# Side-chain edits in a minibinder against a Fic protein

The target was the filamentation induced by cAMP protein Fic, from Nocardiaceae.

Target sequence: MPDNVDARLEYAHGALDLQIELLAYIEAEFLHIHPFKDFNGRAVRMMLAEMMQRLDLPVVPLYVDRDSDQFEAYLSALRVYDVDHSLAPLTEFWITQRFGALE

Starting binder: DFFDFDDDDDDDDDDGDDDDDFFNFVEAMIAQIPAMSRILSKLIDDVNELIKTEGPNSPSTIIYLNIIKEFSPVILNFIKILVRKIKKKLAQ

Predicted complex (target, then binder):
């Protein structure tokens, strides 16, 4: 049944995507009320790292250096969630800049 | 400013030993407790809707339930760390 292998690969990929989306959701909700985010960042990263460990996911680096190329995209993603309630940019940031950096 | 992440806590953040930095860190940790409650409530509402629309055994329902299950001990561990740091400071 070759179709079963393909279906399981698609299911596993979809499951990871949803877990990443929910981690991004947790991050965005923690940071939602505080436009500066300066006193919340360390606590949020600690909790997200523990979540990744408990979910048996790779514990990817979460810190975004303000001098890095990724910083403006990260802040823009948080603002889109705050203003438009769209998680899509932050979920894409997780996929491409956090998990995509594993190699 | 905390968001500046002035050395990622390696040099000046034995917070248990530096009084002002310790209390700023503790205040920041306490400020996260309402967000934890808000997040759990929203996740529970979402999973209840998934159970109604897709059933209790759908892949999405199972993933949401597992996230909720694992988030609870993360919250508890966060509180335990906070209590431990306060007790250590008070014992000095």

Every structure and binding outcome described here was computed, and none was measured.

## Candidate 1

A35F + I67F + F71V + V74Q was predicted to impair binding severely, and no reliable complex emerged. In the starting binder, A35 in helix 1 lay against target F30, while I67, F71 and V74 in helix 2 covered a largely hydrophobic patch around target M51. Added bulk, a lost ring and a new polar group could each have spoiled that fit.

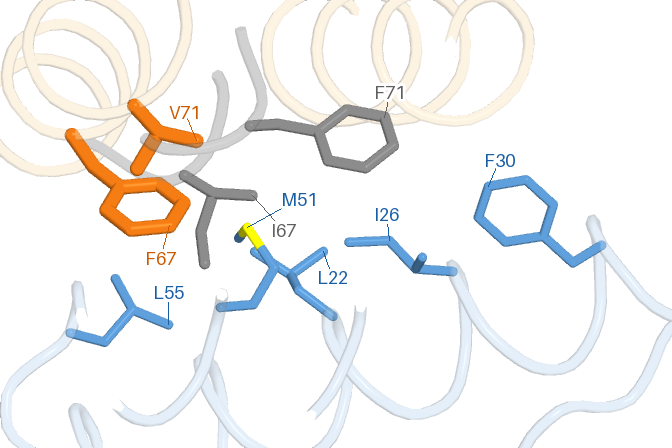
I67F + F71V overlaid on the earlier pose near target L22, I26, F30, M51 and L55, with old side chains gray, new ones orange and target residues blue. Dashes in these pictures mark polar contacts in a single prediction; the text follows the consensus of the predictions, so the two can differ.

## Candidate 2

The calculation strongly disfavored E70Q + F71S + N77L + F78W. Binder Q70 lost the salt bridge to target R54, and L77 lost the hydrogen bond to target E50. Serine at 71 only grazed target M51, where phenylalanine had also covered I26 and F30, and W78 no longer reached target M47. The binder shifted, probably having lost too much polar and hydrophobic support together.

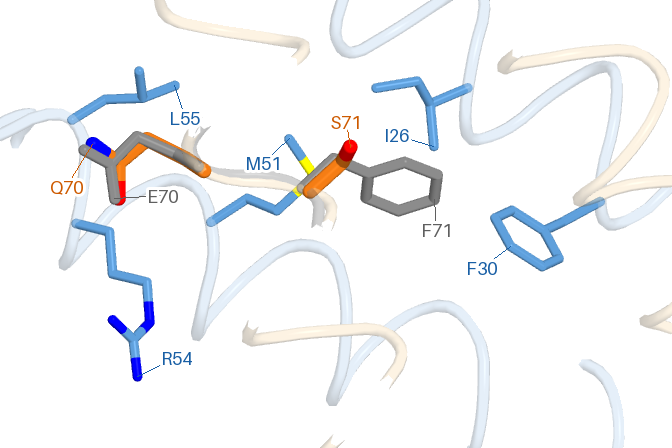
E70Q + F71S beside target I26, F30, M51, R54 and L55.

## Candidate 3

D8S + E70K + P73R + F78H was predicted to be very harmful, leaving no credible pose. Binder D8, in the N-terminal loop, had made no lasting contact. The edits at 70 and 73 placed positive charges where the binder had met target R54, and histidine brought polarity to the site against target A43, M46 and M47. Either change might have contributed.

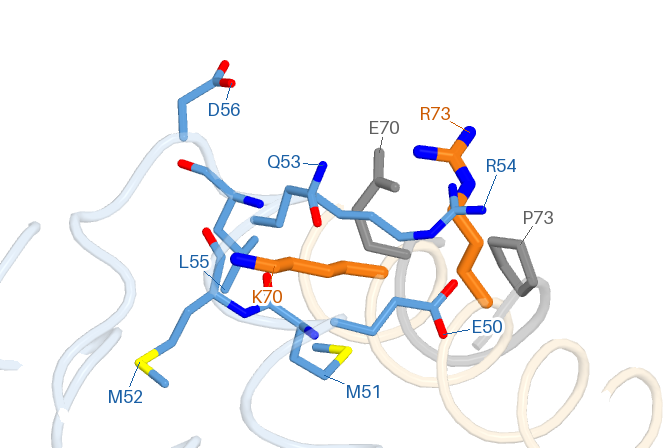
E70K + P73R superimposed on the earlier pose near target E50, M51, R54 and L55.

## Candidate 4

With F2L + I62Q + I67V + P73K, the binder was predicted to bind more tightly, and this candidate became the current lead. Binder L2 gave up a glancing contact with target R42, and position 62 stayed off the interface. The smaller V67 kept target L22 and L55 but released M51, while binder F71 gained target M47 in an adjusted pose. Helix 2 may have seated better, although no edit was isolated. Binder K73 lay against target R54 despite their like charges.

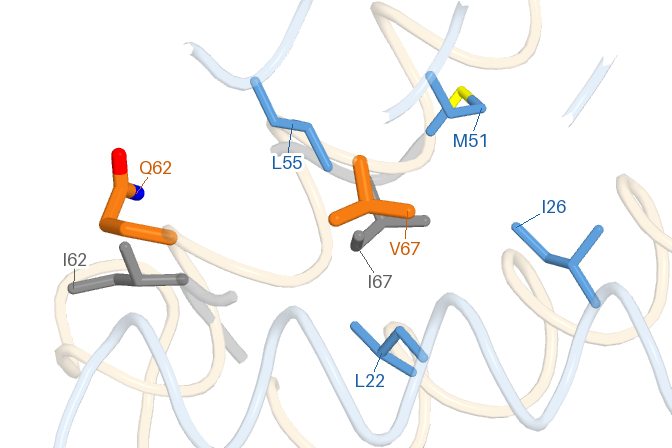
I67V + I62Q with target L22, I26, M51 and L55.

## Candidate 5

F3H + F5I + K42Q was predicted to be harmless but no improvement, so the current lead stayed. Binder loop positions 3 and 5 lost contact with target R42 and M46, respectively. In helix 1, Q42 traded a salt bridge to target E29 for a hydrogen bond to target Y25, suggesting that the ion pair was replaceable.

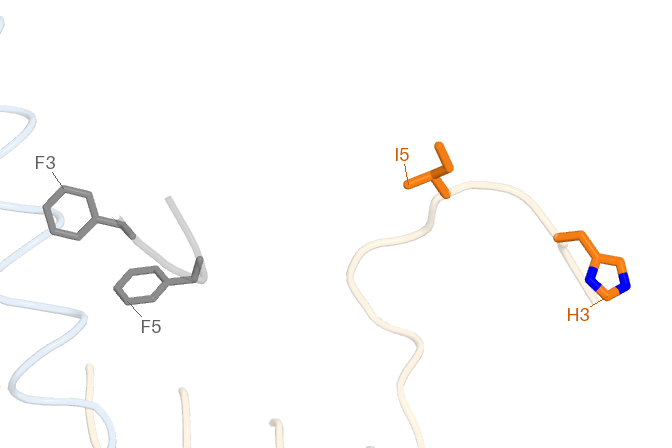
F5I + F3H, with the old binder laid onto the new pose and no target residue near enough to draw.

## Candidate 6

The calculation was indifferent to F3L + F5L + I63V, which was not retained. The binder's loop found other partners, with L3 brushing target M46 and L5 resting on target R45. In helix 2, V63 met target A15 and L18 just as isoleucine had, so the extra carbon appeared dispensable.

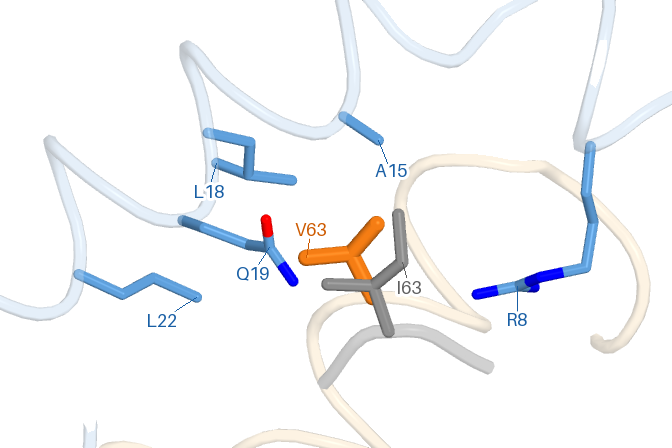
I63V near target A15, L18, Q19 and L22.

## Candidate 7

F5L + A28S + Q32A was predicted to improve binding and became the current lead. Binder L5 moved from target M46 to the target's aromatic F71 and Y74, and S28 stayed against target F39. Alanine at 32 kept target F30 but gave up A43 and a hydrogen bond to N40. As the pose changed, binder F78 gained target M47. Since F5L had brought no gain in candidate 6, the helix 1 edits probably mattered, perhaps by allowing a closer approach.

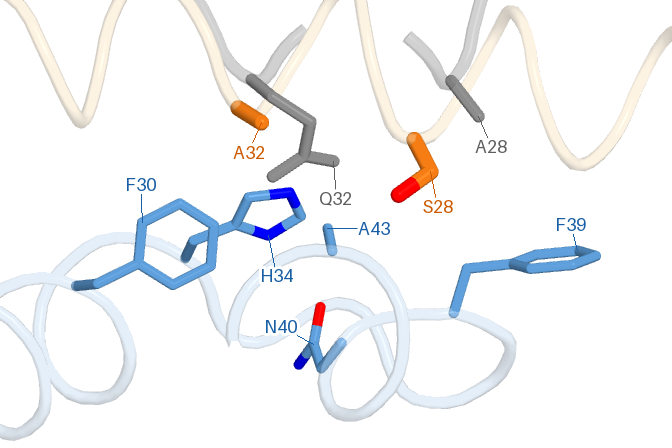
Q32A + A28S beside target F30, H34, F39, N40 and A43.

## Candidate 8

Predicted binding was greatly impaired by F3Y + I39H + V74M + F78M, and no dependable pose was found. In the current lead, binder F3 lay on target L31 and L78, I39 on I26, E29 and F30, V74 on M47, E50 and M51, and F78 on M46 and M47. A polar ring at 39 and flexible methionines in helix 2 may have fitted these mostly nonpolar surfaces poorly.

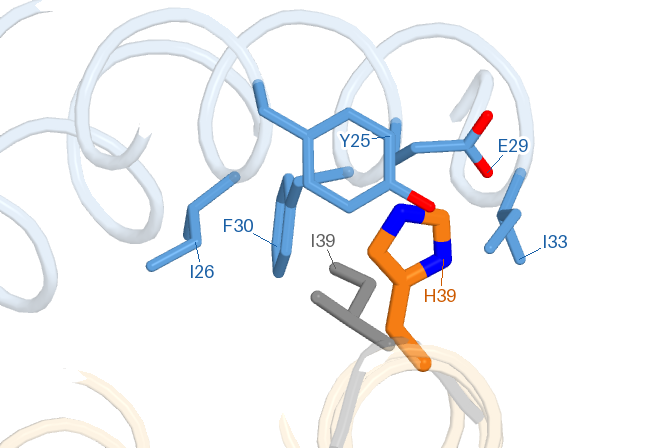
I39H overlaid on the earlier pose among target Y25, I26, E29, F30 and I33.

## Candidate 9

D21G + E70N + F78D was heavily disfavored by the calculation. Binder G21 lost only a faint contact with target R42, while N70 kept its packing but could not form the salt bridge to target R54. Aspartate at 78 abandoned target M46 and M47 and sat near the like-charged E50, a plausible major cost. Binder V74 also slipped off target M47.

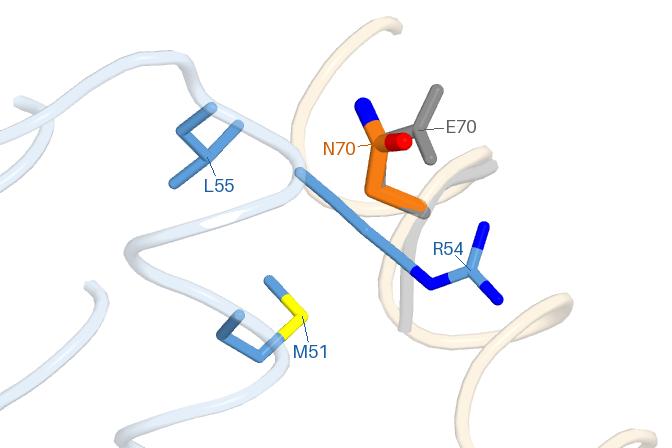
E70N with target M51, R54 and L55.

## Candidate 10

The binder carrying F3Y + D7N + S28R was predicted to bind more weakly. Yet binder Y3 formed a hydrogen bond to target D82, N7 formed one to target Y63, and R28 made a salt bridge with target D38. Helix 1 gained contacts with target P35 and F36, while binder A32, L43 and V74 lost target F30, I26 and M47, respectively. The new polar pairs apparently did not repay the lost hydrophobic packing.

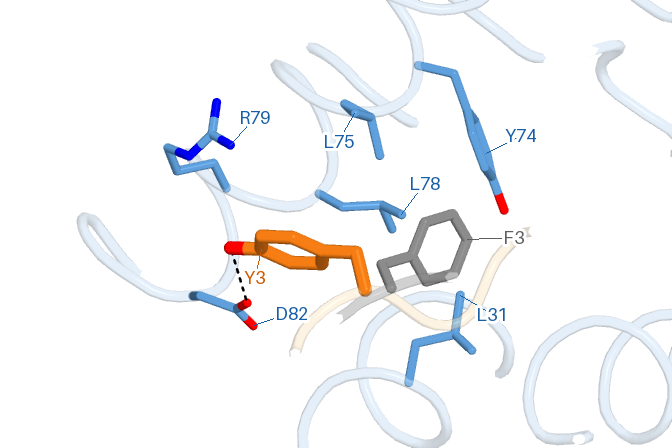
F3Y near target L31, L75, L78 and D82.

## Candidate 11

D9L + S28N + R38K + I63V left predicted binding about the same and was set aside. Binder position 9 remained clear of the target. Binder N28 still met target F39, K38 met I33, and V63 met A15 and L18. Lysine, like arginine, has an aliphatic stem that can rest on a nonpolar neighbor.

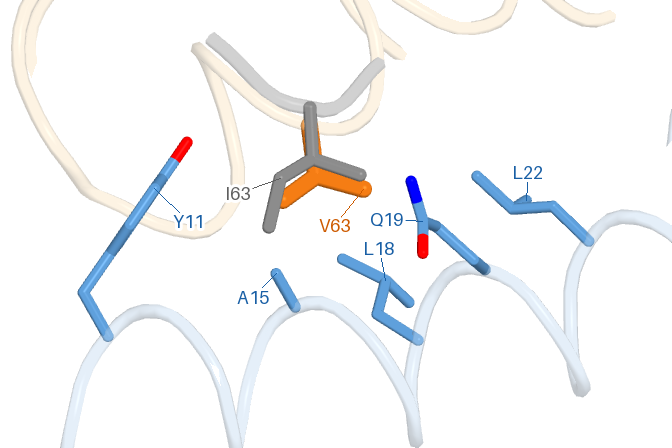
I63V beside target Y11, A15, L18, Q19 and L22.

## Candidate 12

N24S + L43F + F71I + V74M was predicted to be highly harmful. Binder S24 gained a hydrogen bond to target R42, F43 extended to target L22, and M74 kept valine's partners. However, I71 fell short of target M47, and the displaced binder lost the contacts of M36 with target F30 and E70 with target L55. Conserving hydrophobicity without conserving shape seemed insufficient.

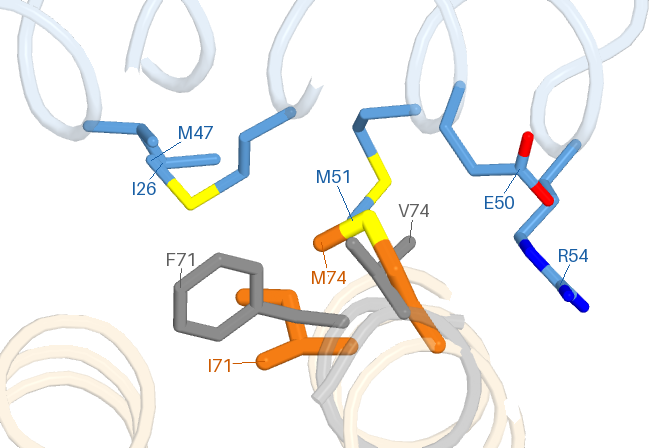
V74M + F71I against target I26, M47, E50, M51 and R54.

## Candidate 13

The calculation disfavored L2E + D21L + M36W. Binder positions 2 and 21 lost only marginal contacts. In helix 1, W36 kept target F30 and M47 and added A43 and V44, but binder L43 left target I26 and E70 left target L55. The large indole may have gained local contact by pushing the helices out of position.

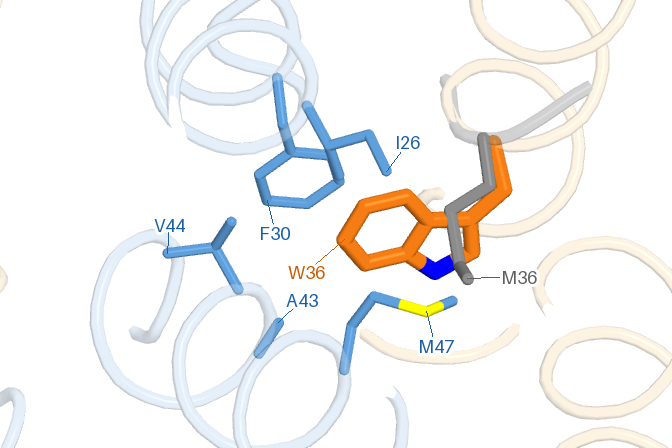
M36W among target I26, F30, A43, V44 and M47.

## Candidate 14

F3L + L5I + L43F + F71E was predicted to impair binding sharply, and the complex could not be modelled with confidence. The loop edits altered side chains that had met target L31, L78, F71 and Y74, and F43 added bulk where leucine had met target Y25 and I26. The likeliest problem was binder E71, a charge at a position that had faced the nonpolar target I26, M47 and M51.

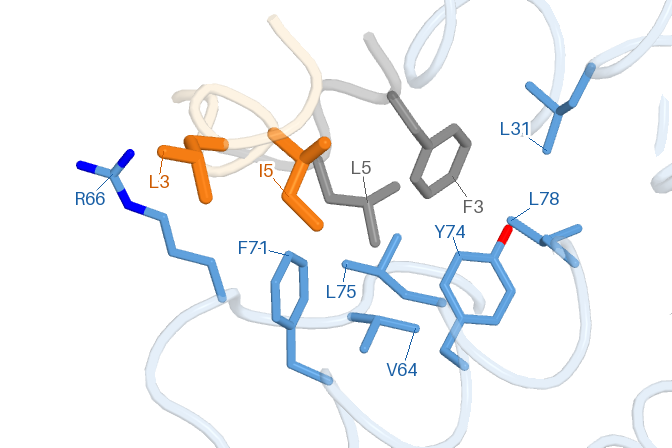
F3L + L5I superimposed on the earlier pose near target L31, F71, Y74, L75 and L78.

## Candidate 15

F3S + D6Y + V67A + E70Q was predicted to be neutral, and the current lead stood. Binder S3 left the target, and Y6 exchanged a salt bridge with target R66 for packing on R42 and M46. Binder A67 only skimmed target L22, M51 and L55, while Q70 lay against target M51 and R54 without a salt bridge. Unless Y6 compensated, losing that bridge was probably not the main problem in candidates 2 and 9.

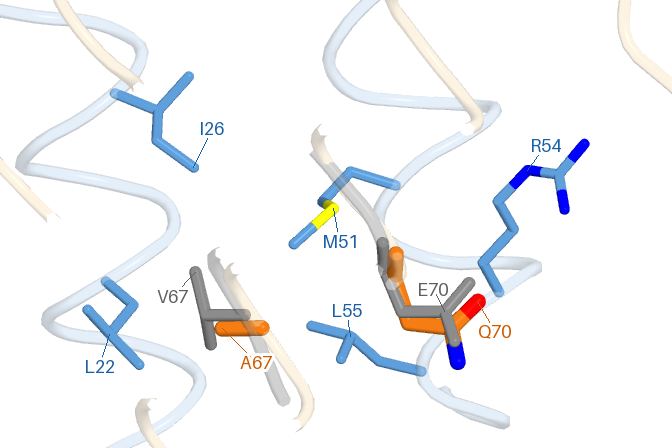
E70Q + V67A with target L22, I26, M51, R54 and L55.

## Candidate 16

Predicted binding hardly changed with L2D + D8E + F23L + I63V, which was not carried forward. Binder positions 2 and 8 let go of target P35 and Y63, position 23 stayed off the interface, and V63 again met target A15 and L18. These loop contacts seemed to contribute little.

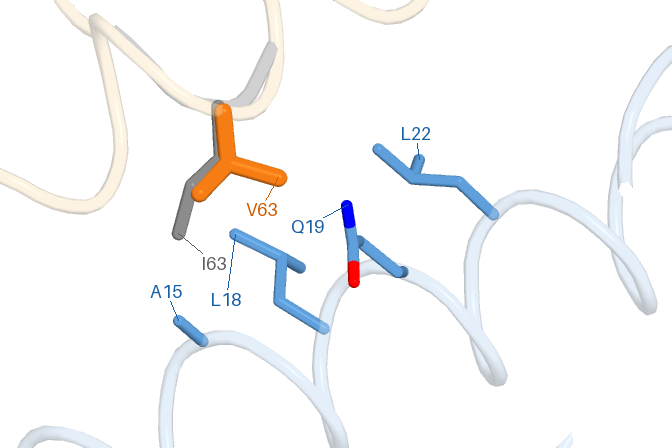
I63V next to target A15, L18, Q19 and L22.

## Candidate 17

L5F + A31L + A35L + V74L was predicted to weaken binding. Binder F5 lost target F71 and Y74, and L31 made only slight contact with target H34. Binder L35 and L74 kept their predecessors' partners, but K73 left target R54 and N77 lost its hydrogen bond to target E50. The bulkier leucines may have held the helices away from the surface.

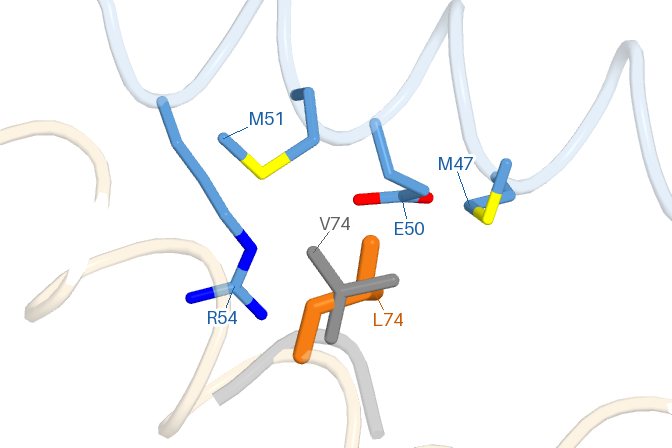
V74L against target M47, E50, M51 and R54.

## What the predictions favor

Candidate 7 was the best design overall, predicted to bind much more tightly than the starting binder through a confidently modelled interface. It carried F2L + F5L + A28S + Q32A + I62Q + I67V + P73K.

Final binder: DLFDLDDDDDDDDDDGDDDDDFFNFVESMIAAIPAMSRILSKLIDDVNELIKTEGPNSPSTQIYLNVIKEFSKVILNFIKILVRKIKKKLAQ

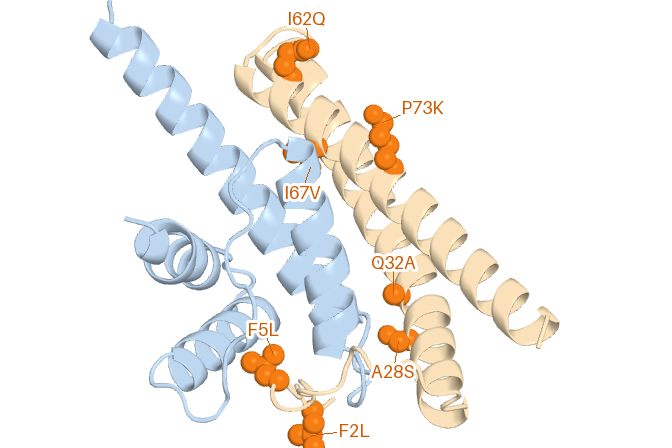
The whole final complex, with the target pale blue, the binder pale orange and side chains that differ from the start as orange spheres.

The predictions favored two helices fitted closely to the target's hydrophobic surface. In binder helix 2, they favored phenylalanine at 71 against target I26, M47 and M51, phenylalanine at 78 against target M46 and M47, and compact valine at 74. Every candidate that replaced one of these was disfavored, although always with other edits present. Small aliphatic residues suited binder 67, and either isoleucine or valine suited 63.

In binder helix 1, the preferred pattern was small residues at 28, 31, 32 and 35, facing target F30, I33, H34 and F39, followed by the nonpolar M36, I39 and L43. The N-terminal loop was more permissive, and its contacts varied between poses.

The salt bridges from binder K42 to target E29 and binder E70 to target R54 each appeared replaceable by glutamine. The binder N77 hydrogen bond to target E50 was lost in disfavored candidates but never tested alone. The predictions argued against charged or polar groups on the hydrophobic patch, extra bulk at close-fitting positions, and new peripheral contacts gained at the expense of central packing.